Client: The target is a DUF2188 domain-containing protein from Bhargavaea.

Target sequence: MGKNIHVIPVDDRWGVKAEGESEPSQVVDTQEEAFEIGRELAKQERSELLIHGEDGQIRERNTYGKDPFPPRG

Starting minibinder: LTTLRFEIPVSFDRLLEIAEQNGFSVNKLRPGKAVLAPPNPSYGNYVIEEKSPTVVEVSPRDEDYDTPERIEYLKRRMEEIIEIAKQ

Here is the predicted structure of the unmutated complex.
């Protein structure tokens, strides 16, 4: 499994950052753009995508490493 | 993407407050648009958008999470939240 991917606020923009890196690999204008980039990276890494709100708290999580089907269907 | 449409008995912002009080994490994107994240991440996350003062539309944020079981979950949870909002 590769590194988890974070979408984080960067001033008035949004960064895509792999865990363990000191800085985002990309900074884009909107969270929606960062989400799409982060989603593709997390799929490649077979990891989780963690999306932060403007306050810095993790607000959303998606997993791409295991079957995402809910334990109770 | 599947899109569900709901009539709401309260303002959009009040609906988001109620959802947050009932287990959802809310990630506001802009006025009238937010993401609802259920407490169990296996269900995925859902974009909710105000279409009028009384109507919202809700869809999975990620197409990989657009499955019948998750859509049924979303419908049930939205109906619960709206019923609470009527009280």
């Amino acid at each position: 499994m590769g590194k988890n991917i974070h979408v984080i606020p960067v001033d008035d923009r949004w960064g895509v950052k792999a865990e363990g890196e000191s800085e985002p690999s990309q900074v884009v204008d909107t969270q929606e753009e960062a989400f799409e980039i982060g989603r593709e990276l997390a799929k490649q890494e077979r990891s989780e995508l963690l999306i932060h709100g403007e306050d810095g708290q993790i607000r959303e999580r998606n997993t791409y490493g295991k079957d995402p089907f809910p334990p109770r269907g | 993407l599947t899109t569900l449409r709901f009539e709401i008995p309260v303002s959009f912002d009040r609906l988001l407050e109620i959802a947050e009080q009932n287990g959802f994490s809310v990630n506001k994107l802009r006025p009238g648009k937010a993401v609802l994240a259920p407490p169990n991440p296996s269900y995925g996350n859902y974009v909710i958008e105000e279409k009028s003062p009384t109507v919202v539309e809700v869809s999975p944020r990620d197409e990989d999470y657009d499955t019948p079981e998750r859509i049924e979950y979303l419908k049930r949870r939205m109906e619960e939240i709206i019923e609470i909002a009527k009280q």

Consultant: All the structures and binding effects we discuss are computed predictions, not measurements.

Client: In the binder, Leu29 on strand 2 rests against the target's Glu32, and Glu69 on helix 2 grazes its Gly73. Verdict on Leu29Lys with Glu69Ala?

Consultant: Predicted to be detrimental, so the starting design remains the parent sequence. No reliable pose emerges, although lysine might seem a natural partner for glutamate.

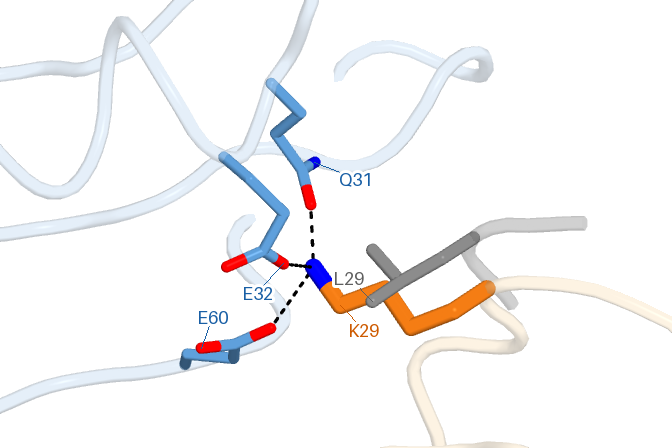
Leu29Lys near target Gln31, Glu32 and Glu60, with the old side chain gray, the new one orange and target residues blue. The close-ups each come from a single predicted structure, whose polar contacts are dashed; the discussion ignores those that don't recur across predictions.

Client: What does Leu29Val alone, at that same contact, do to binding?

Consultant: It greatly strengthens predicted binding and becomes the parent sequence. Val29 nestles against both Gln31 and Glu32 on the target's helix, and binder Asn45 gains a hydrogen bond to the backbone of target Arg61, though some other contacts fade. A compact, strand-favoring side chain probably fits better here.

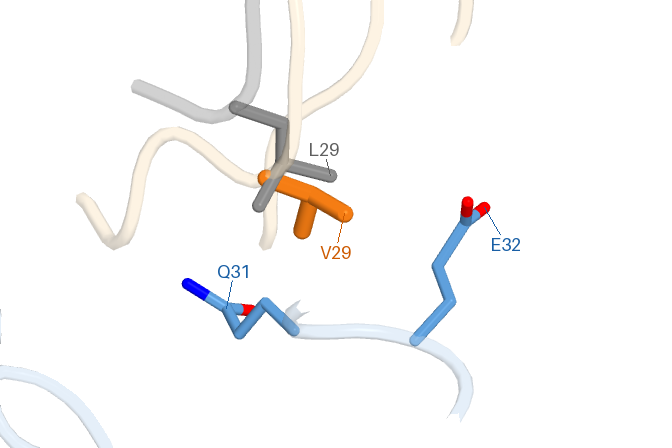
Leu29Val beside target Gln31 and Glu32.

Client: Binder Glu20, Lys33 and Arg61 form salt bridges with target Arg59, Glu32 and Glu60, respectively. That binder arginine also touches target Phe35, and its loop neighbor Asp62 grazes target Tyr64. Do Glu20Asp, Lys33Arg, Arg61Gln and Asp62Glu strengthen binding?

Consultant: No, predicted binding gets far weaker, with no dependable pose. Three mutations keep their charge but alter reach, and glutamine cannot form a salt bridge. Any could contribute.

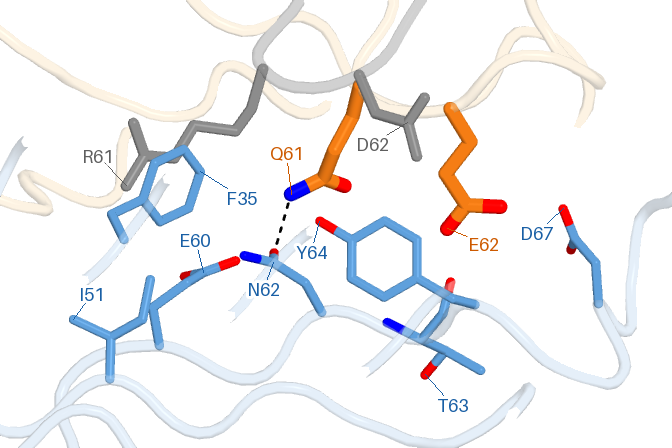
Arg61Gln and Asp62Glu near target Phe35, Glu60 and Tyr64.

Client: Is the Val26Leu, Ser42Asp, Asn45Tyr, Thr67Asp design a stronger binder? Loop residue Asn45 hydrogen-bonds to the target's Asn62 and Arg61 backbone. Val26 brushes target Arg59, Ser42 brushes target Phe69 and Pro70, and Thr67 has no lasting contact.

Consultant: No, it is modelled as weaker. Tyr45 keeps the backbone bond and lies along target Glu60 to Asn62, but the binder shifts, and its Glu20 and Ser25 release target Arg59. The bulky ring may be responsible, though it isn't tested alone.

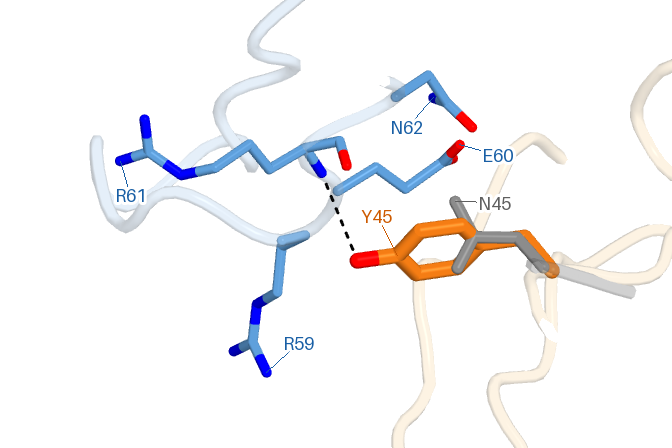
Asn45Tyr beside target Glu60, Arg61 and Asn62.

Client: I need a binder at least as good as the parent sequence. Does Arg30Ile, Val35Ile, Tyr43Arg, Glu69Ile clear that bar? Arg30 pairs with target Glu32, Val35 on strand 3 leans on target Glu60, Glu69 skims the target's tail, and Tyr43 has no regular partner.

Consultant: No, it is predicted to fall far short, and its placement is uncertain. Removing the Arg30 salt bridge is one plausible cause.

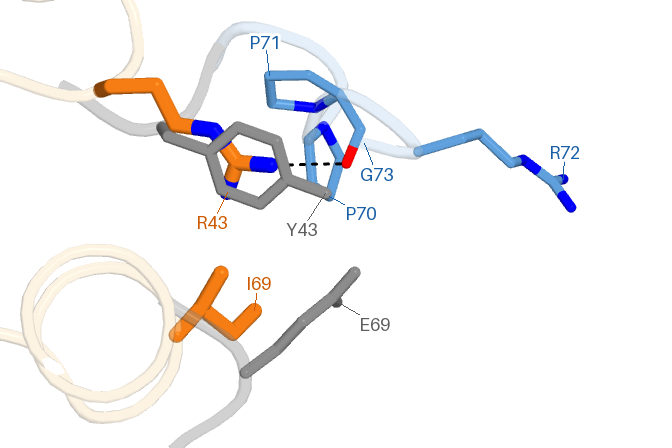
Tyr43Arg and Glu69Ile near target Pro70 through Gly73.

Client: Binder Asp13 on helix 1 and Leu74 on helix 2 make no sustained target contact. Verdict on Asp13Glu with Leu74Lys?

Consultant: Beneficial in the prediction, and both join the parent sequence. Neither new residue engages the target. Binder Asp62 gains a salt bridge with target Arg39 while packing against target Pro68 loosens, but the contacts don't explain how these mutations help.

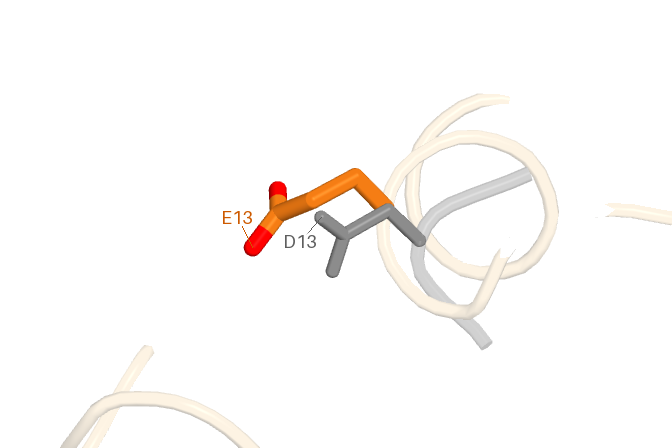
Asp13Glu, with no target residue close enough to draw.

Client: Binder Asn27 on strand 2 hydrogen-bonds to target Gln31 and Glu60 and sits against target Arg59. Ser42 now has no steady partner. What do Asn27Thr and Ser42Asp do to binding?

Consultant: They are expected to weaken it sharply, leaving no trustworthy pose. Threonine may be unable to span both partners as the amide does, but Ser42Asp could share the blame.

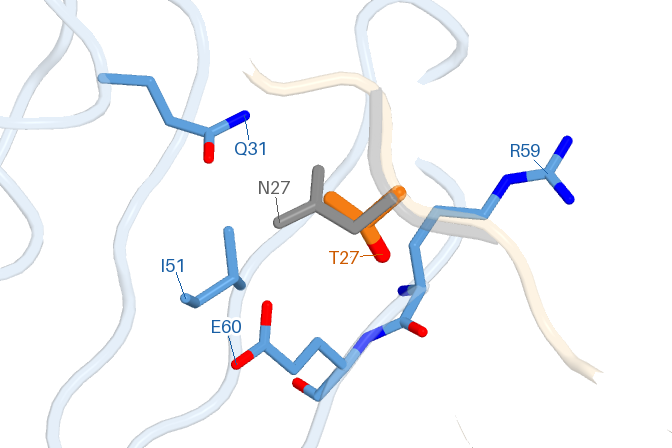
Asn27Thr, overlaid on the parent's pose, near target Gln31, Arg59 and Glu60.

Client: Do Asn27Asp, Ala37Val, Tyr65Val and Arg70Tyr strengthen binding? Besides Asn27's bonds, Tyr65 hydrogen-bonds to target Asn62, Ala37 grazes target Arg59, and Arg70 grazes target Pro68 and Phe69.

Consultant: No, computed binding gets much weaker, without a convincing complex. Aspartate loses asparagine's hydrogen-bond donor and would put a negative charge beside target Glu60, which may be part of the trouble.

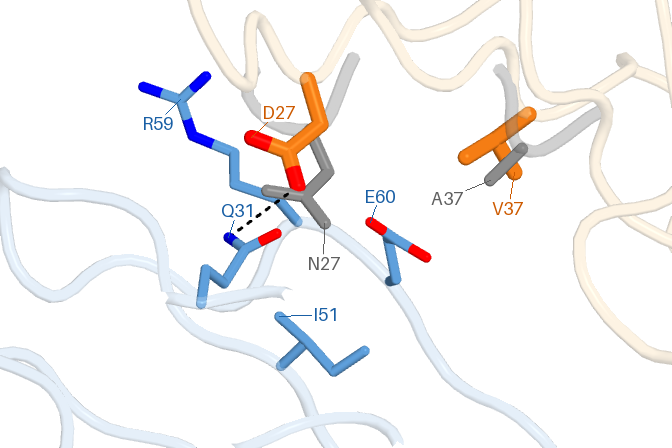
Asn27Asp and Ala37Val near target Gln31, Arg59 and Glu60.

Client: Is Lys28Val, Val29Phe, Val35Ala, Arg61His a stronger binder? Lys28's backbone bonds to target Gln31, Val29 meets target Glu32, Val35 meets target Glu60, and binder Arg61 holds target Phe35 and Glu60.

Consultant: No, it is predicted to be far weaker and cannot be placed reliably. Phenylalanine may crowd the target's helix, while a short, mostly neutral histidine is probably a poor substitute for arginine.

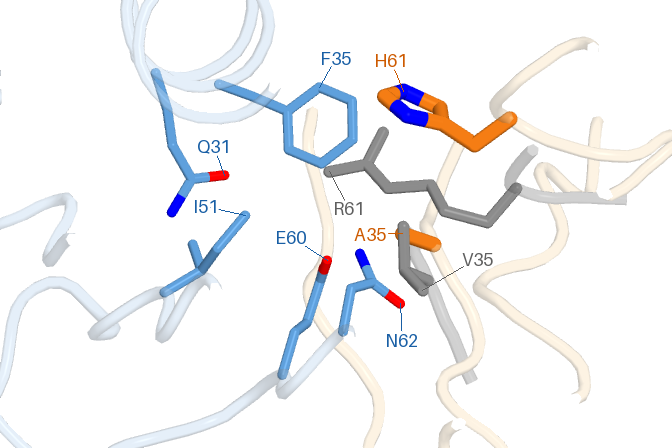
Arg61His and Val35Ala near target Gln31, Phe35 and Glu60.

Client: Does Val29Leu, Arg30Phe, Val35Asn, Asp62Ala at least match the parent sequence? Val29 and Arg30 engage target Glu32, Val35 touches target Glu60, and Asp62 pairs with target Arg39.

Consultant: No, its predicted binding falls far short, with no clear pose. It restores the less favorable leucine and removes two salt-bridging side chains, so several losses may add up.

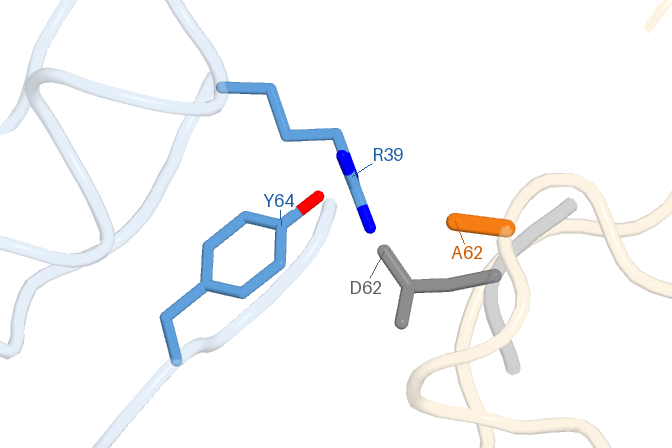
Asp62Ala near target Arg39 and Tyr64.

Client: Verdict on Glu20Trp, Arg30Lys, Ser42Trp and Arg61Tyr? The three charged originals pair with target Arg59, Glu32 and Glu60, respectively, while Ser42 is unengaged.

Consultant: Highly detrimental, by prediction, and the binding arrangement is unresolved. Adding three large rings while giving up two charge pairs could spoil both shape and electrostatic fit.

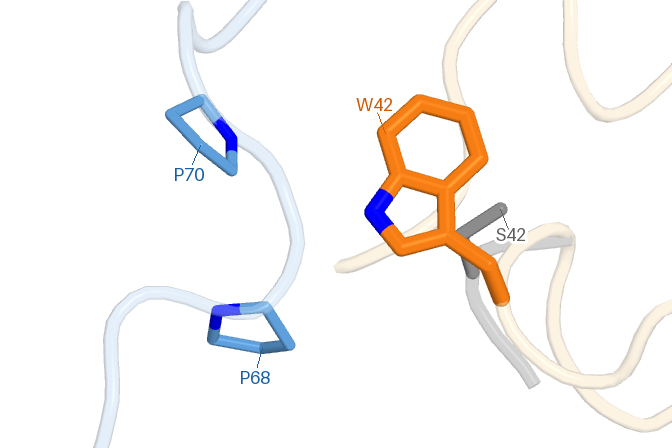
Ser42Trp, overlaid on the parent's pose, near target Pro68 and Pro70.

Client: What do Val29Pro, Ser42Met, Asp62Leu and Tyr65Ser do to binding? Val29, Asp62 and Tyr65 contact target Glu32, Arg39 and Asn62, respectively, and Ser42 remains free.

Consultant: They weaken modelled binding greatly. Pro29 touches target Gln31 and Glu32, and Met42 reaches target Pro68, but Leu62 holds target Arg39 only through a backbone bond and Ser65 has no partner. The binder shifts, losing the backbone hydrogen bonds involving its Lys28 and Asn45. The added packing apparently cannot compensate.

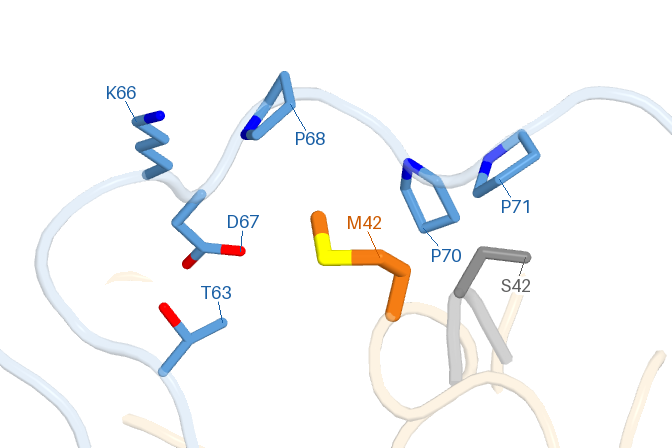
Ser42Met near target Asp67, Pro68 and Pro70.

Client: Binder Lys33 on strand 3 forms a salt bridge with target Glu32. Does Lys33Tyr strengthen binding?

Consultant: No, predicted binding gets weaker. Tyr33 finds no lasting contact, and binder Lys28 loses its backbone bond to target Gln31. This single mutation suggests that positive charge here is useful.

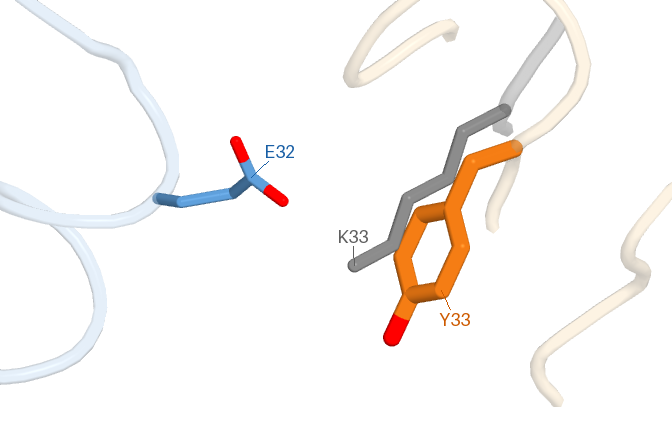
Lys33Tyr beside target Glu32.

Client: Is Asn27Phe, Val29Ile, Val35Leu, Arg61His a stronger binder? The binder's Asn27, Val35 and Arg61 all converge on target Glu60, and Val29 rests on target Glu32.

Consultant: No, it is expected to be much weaker, and no credible pose appears. Target Glu60 would lose two polar partners and face bulkier hydrophobic groups, probably a poor setting for a carboxylate.

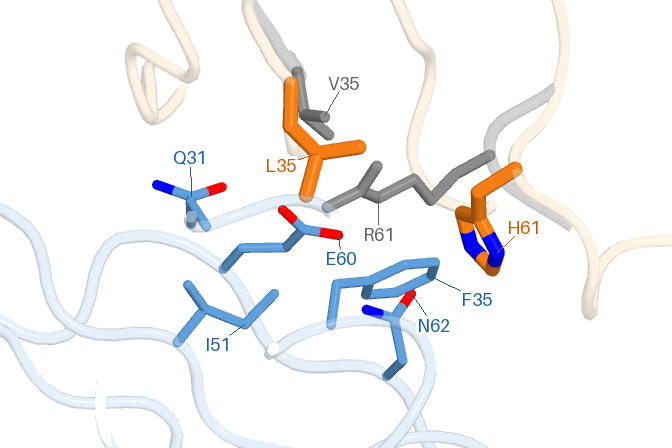
Arg61His and Val35Leu, overlaid on the parent's pose, near target Phe35 and Glu60.

Client: Does Lys33His, Val35Ile, Ala37Trp, Asn45Pro clear the bar set by the parent sequence? The first three positions, on strand 3, touch target Glu32, Glu60 and, faintly, Arg59. Asn45 bonds to the target's Asn62 and Arg61 backbone.

Consultant: No, the prediction puts it far below, with no settled placement. Proline cannot supply asparagine's hydrogen bonds, and tryptophan may not fit alanine's space, but the effects cannot be separated.

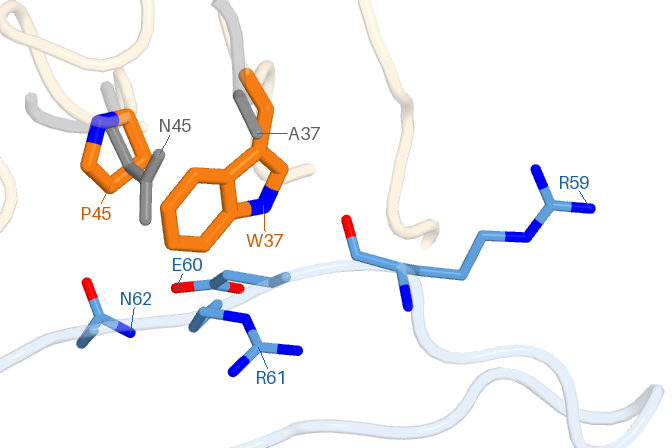
Asn45Pro and Ala37Trp, overlaid on the parent's pose, near target Arg59 through Asn62.

Client: Verdict on Lys28Arg, Asn40Asp, Arg70Glu and Ile84Glu? Lys28's backbone bonds to target Gln31, and Arg70 skims target Pro68 and Phe69. Asn40, in a loop, and Ile84, on helix 2, lack steady contacts.

Consultant: Predicted to be beneficial, so all four enter the parent sequence. Arg28 only brushes target Gln31, the new acidic residues find no stable partners, and binder Glu20 loses its salt bridge with target Arg59. The binder becomes more negative, but its contacts don't account for the gain.

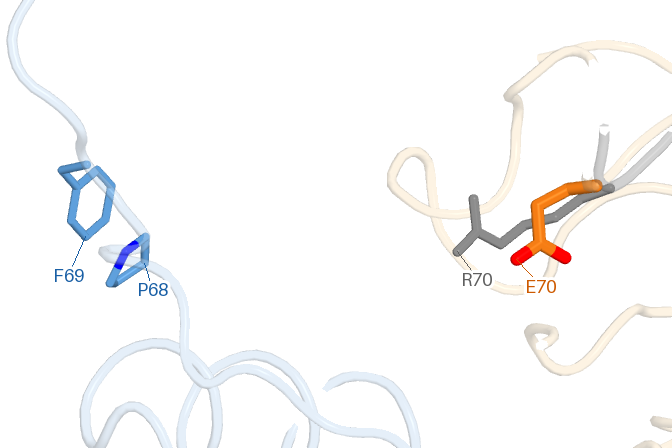
Arg70Glu near target Pro68 and Phe69.

Client: Binder Ser25 on strand 2 hydrogen-bonds to the backbone of target Arg59, and binder Arg61 still holds target Phe35 and Glu60. What do Ser25Pro and Arg61Ser do to binding?

Consultant: They severely weaken computed binding. Pro25 merely grazes target Arg59, and Ser61 target Asn62. Proline has no hydroxyl, and serine lacks arginine's reach and charge, so either loss could matter.

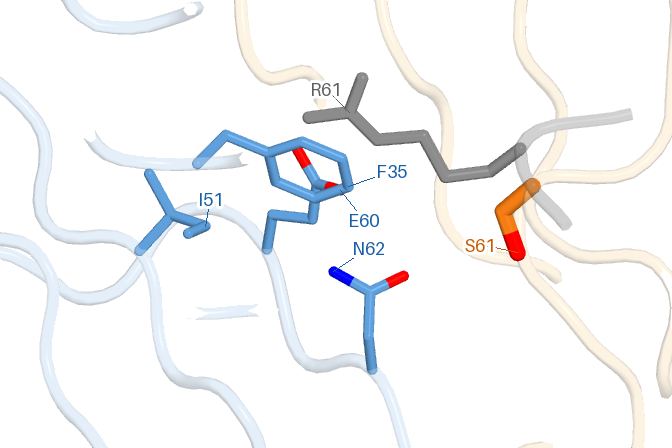
Arg61Ser near target Phe35, Glu60 and Asn62.

Client: Do Lys33Ile and Ala37Gly strengthen binding? Lys33 pairs with target Glu32, and Ala37 lightly touches target Arg59.

Consultant: No, predicted binding gets far weaker. Neither replacement keeps a target contact, although binder Glu20 regains target Arg59 and binder Arg30 presses against target Glu32. The lost charge probably hurts again, and glycine may also loosen strand 3.

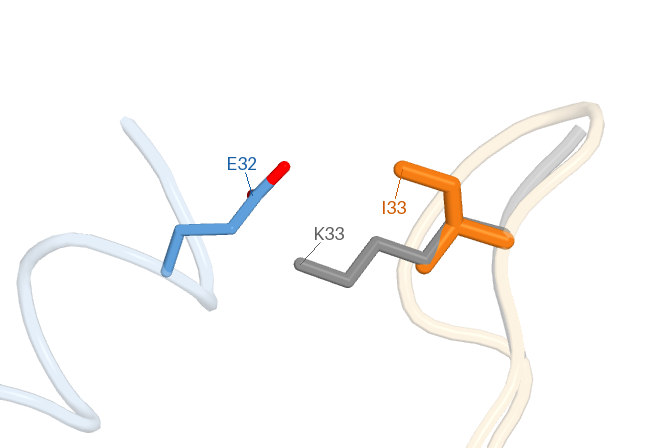
Lys33Ile beside target Glu32.

Client: Binder Val29 sits against target Glu32. Is the Val29Asn design a stronger binder?

Consultant: No, it is modelled as far weaker. Asn29 hydrogen-bonds to target Glu32, which gains a salt bridge with binder Arg61 but loses those with binder Arg30 and Lys33. Binder Asp62 picks up target Lys43 and Tyr64, while binder Ser25 loses its bond. The polar amide seems to rearrange a network that valine supports.

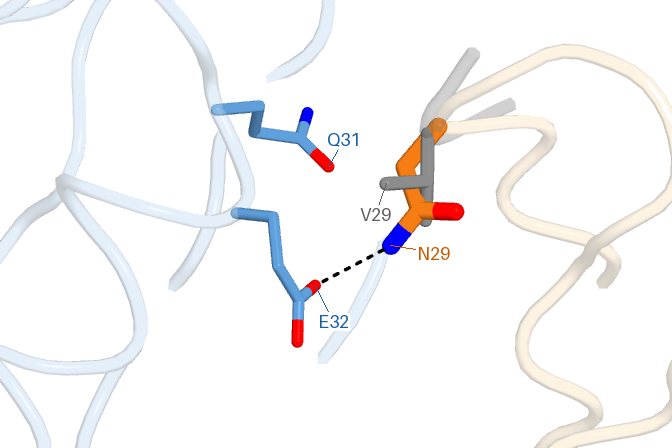
Val29Asn beside target Gln31 and Glu32.

Client: Which design comes out best overall?

Consultant: The one carrying Asp13Glu, Lys28Arg, Leu29Val, Asn40Asp, Arg70Glu, Leu74Lys and Ile84Glu. It is predicted to bind far better than the starting design, with a confidently modelled interface.

Final sequence: LTTLRFEIPVSFERLLEIAEQNGFSVNRVRPGKAVLAPPDPSYGNYVIEEKSPTVVEVSPRDEDYDTPEEIEYKKRRMEEIIEEAKQ

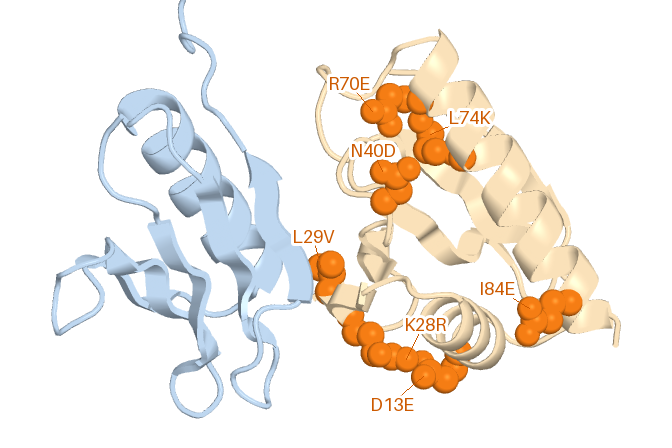
The final complex, with the target pale blue, the binder pale orange and side chains that differ from the start as orange spheres.

Client: What does this target want from a binder?

Consultant: Around the target's helical Glu32, the predictions favor a compact hydrophobic valine at binder position 29, flanked by positive Arg30 and Lys33. Single mutations give the clearest evidence: valine beats both leucine and asparagine at 29, and lysine beats tyrosine at 33.

Along the target's strand from Arg59 to Asn62, they favor small hydrogen-bonding side chains at binder Ser25, Asn27 and Asn45, with Val35 providing modest packing. Binder Arg61 supplies a long, positive side chain for target Phe35 and Glu60, and binder Asp62 a negative one for target Arg39. These preferences are less certain, because those positions change only in combination.

The predictions argue against stripping the positive partners from the two target glutamates, or crowding this region with aromatic rings or prolines. Extra contacts alone do not ensure improvement. Charged replacements at the margins or away from the interface appear in two improved designs, though their individual contributions are unknown.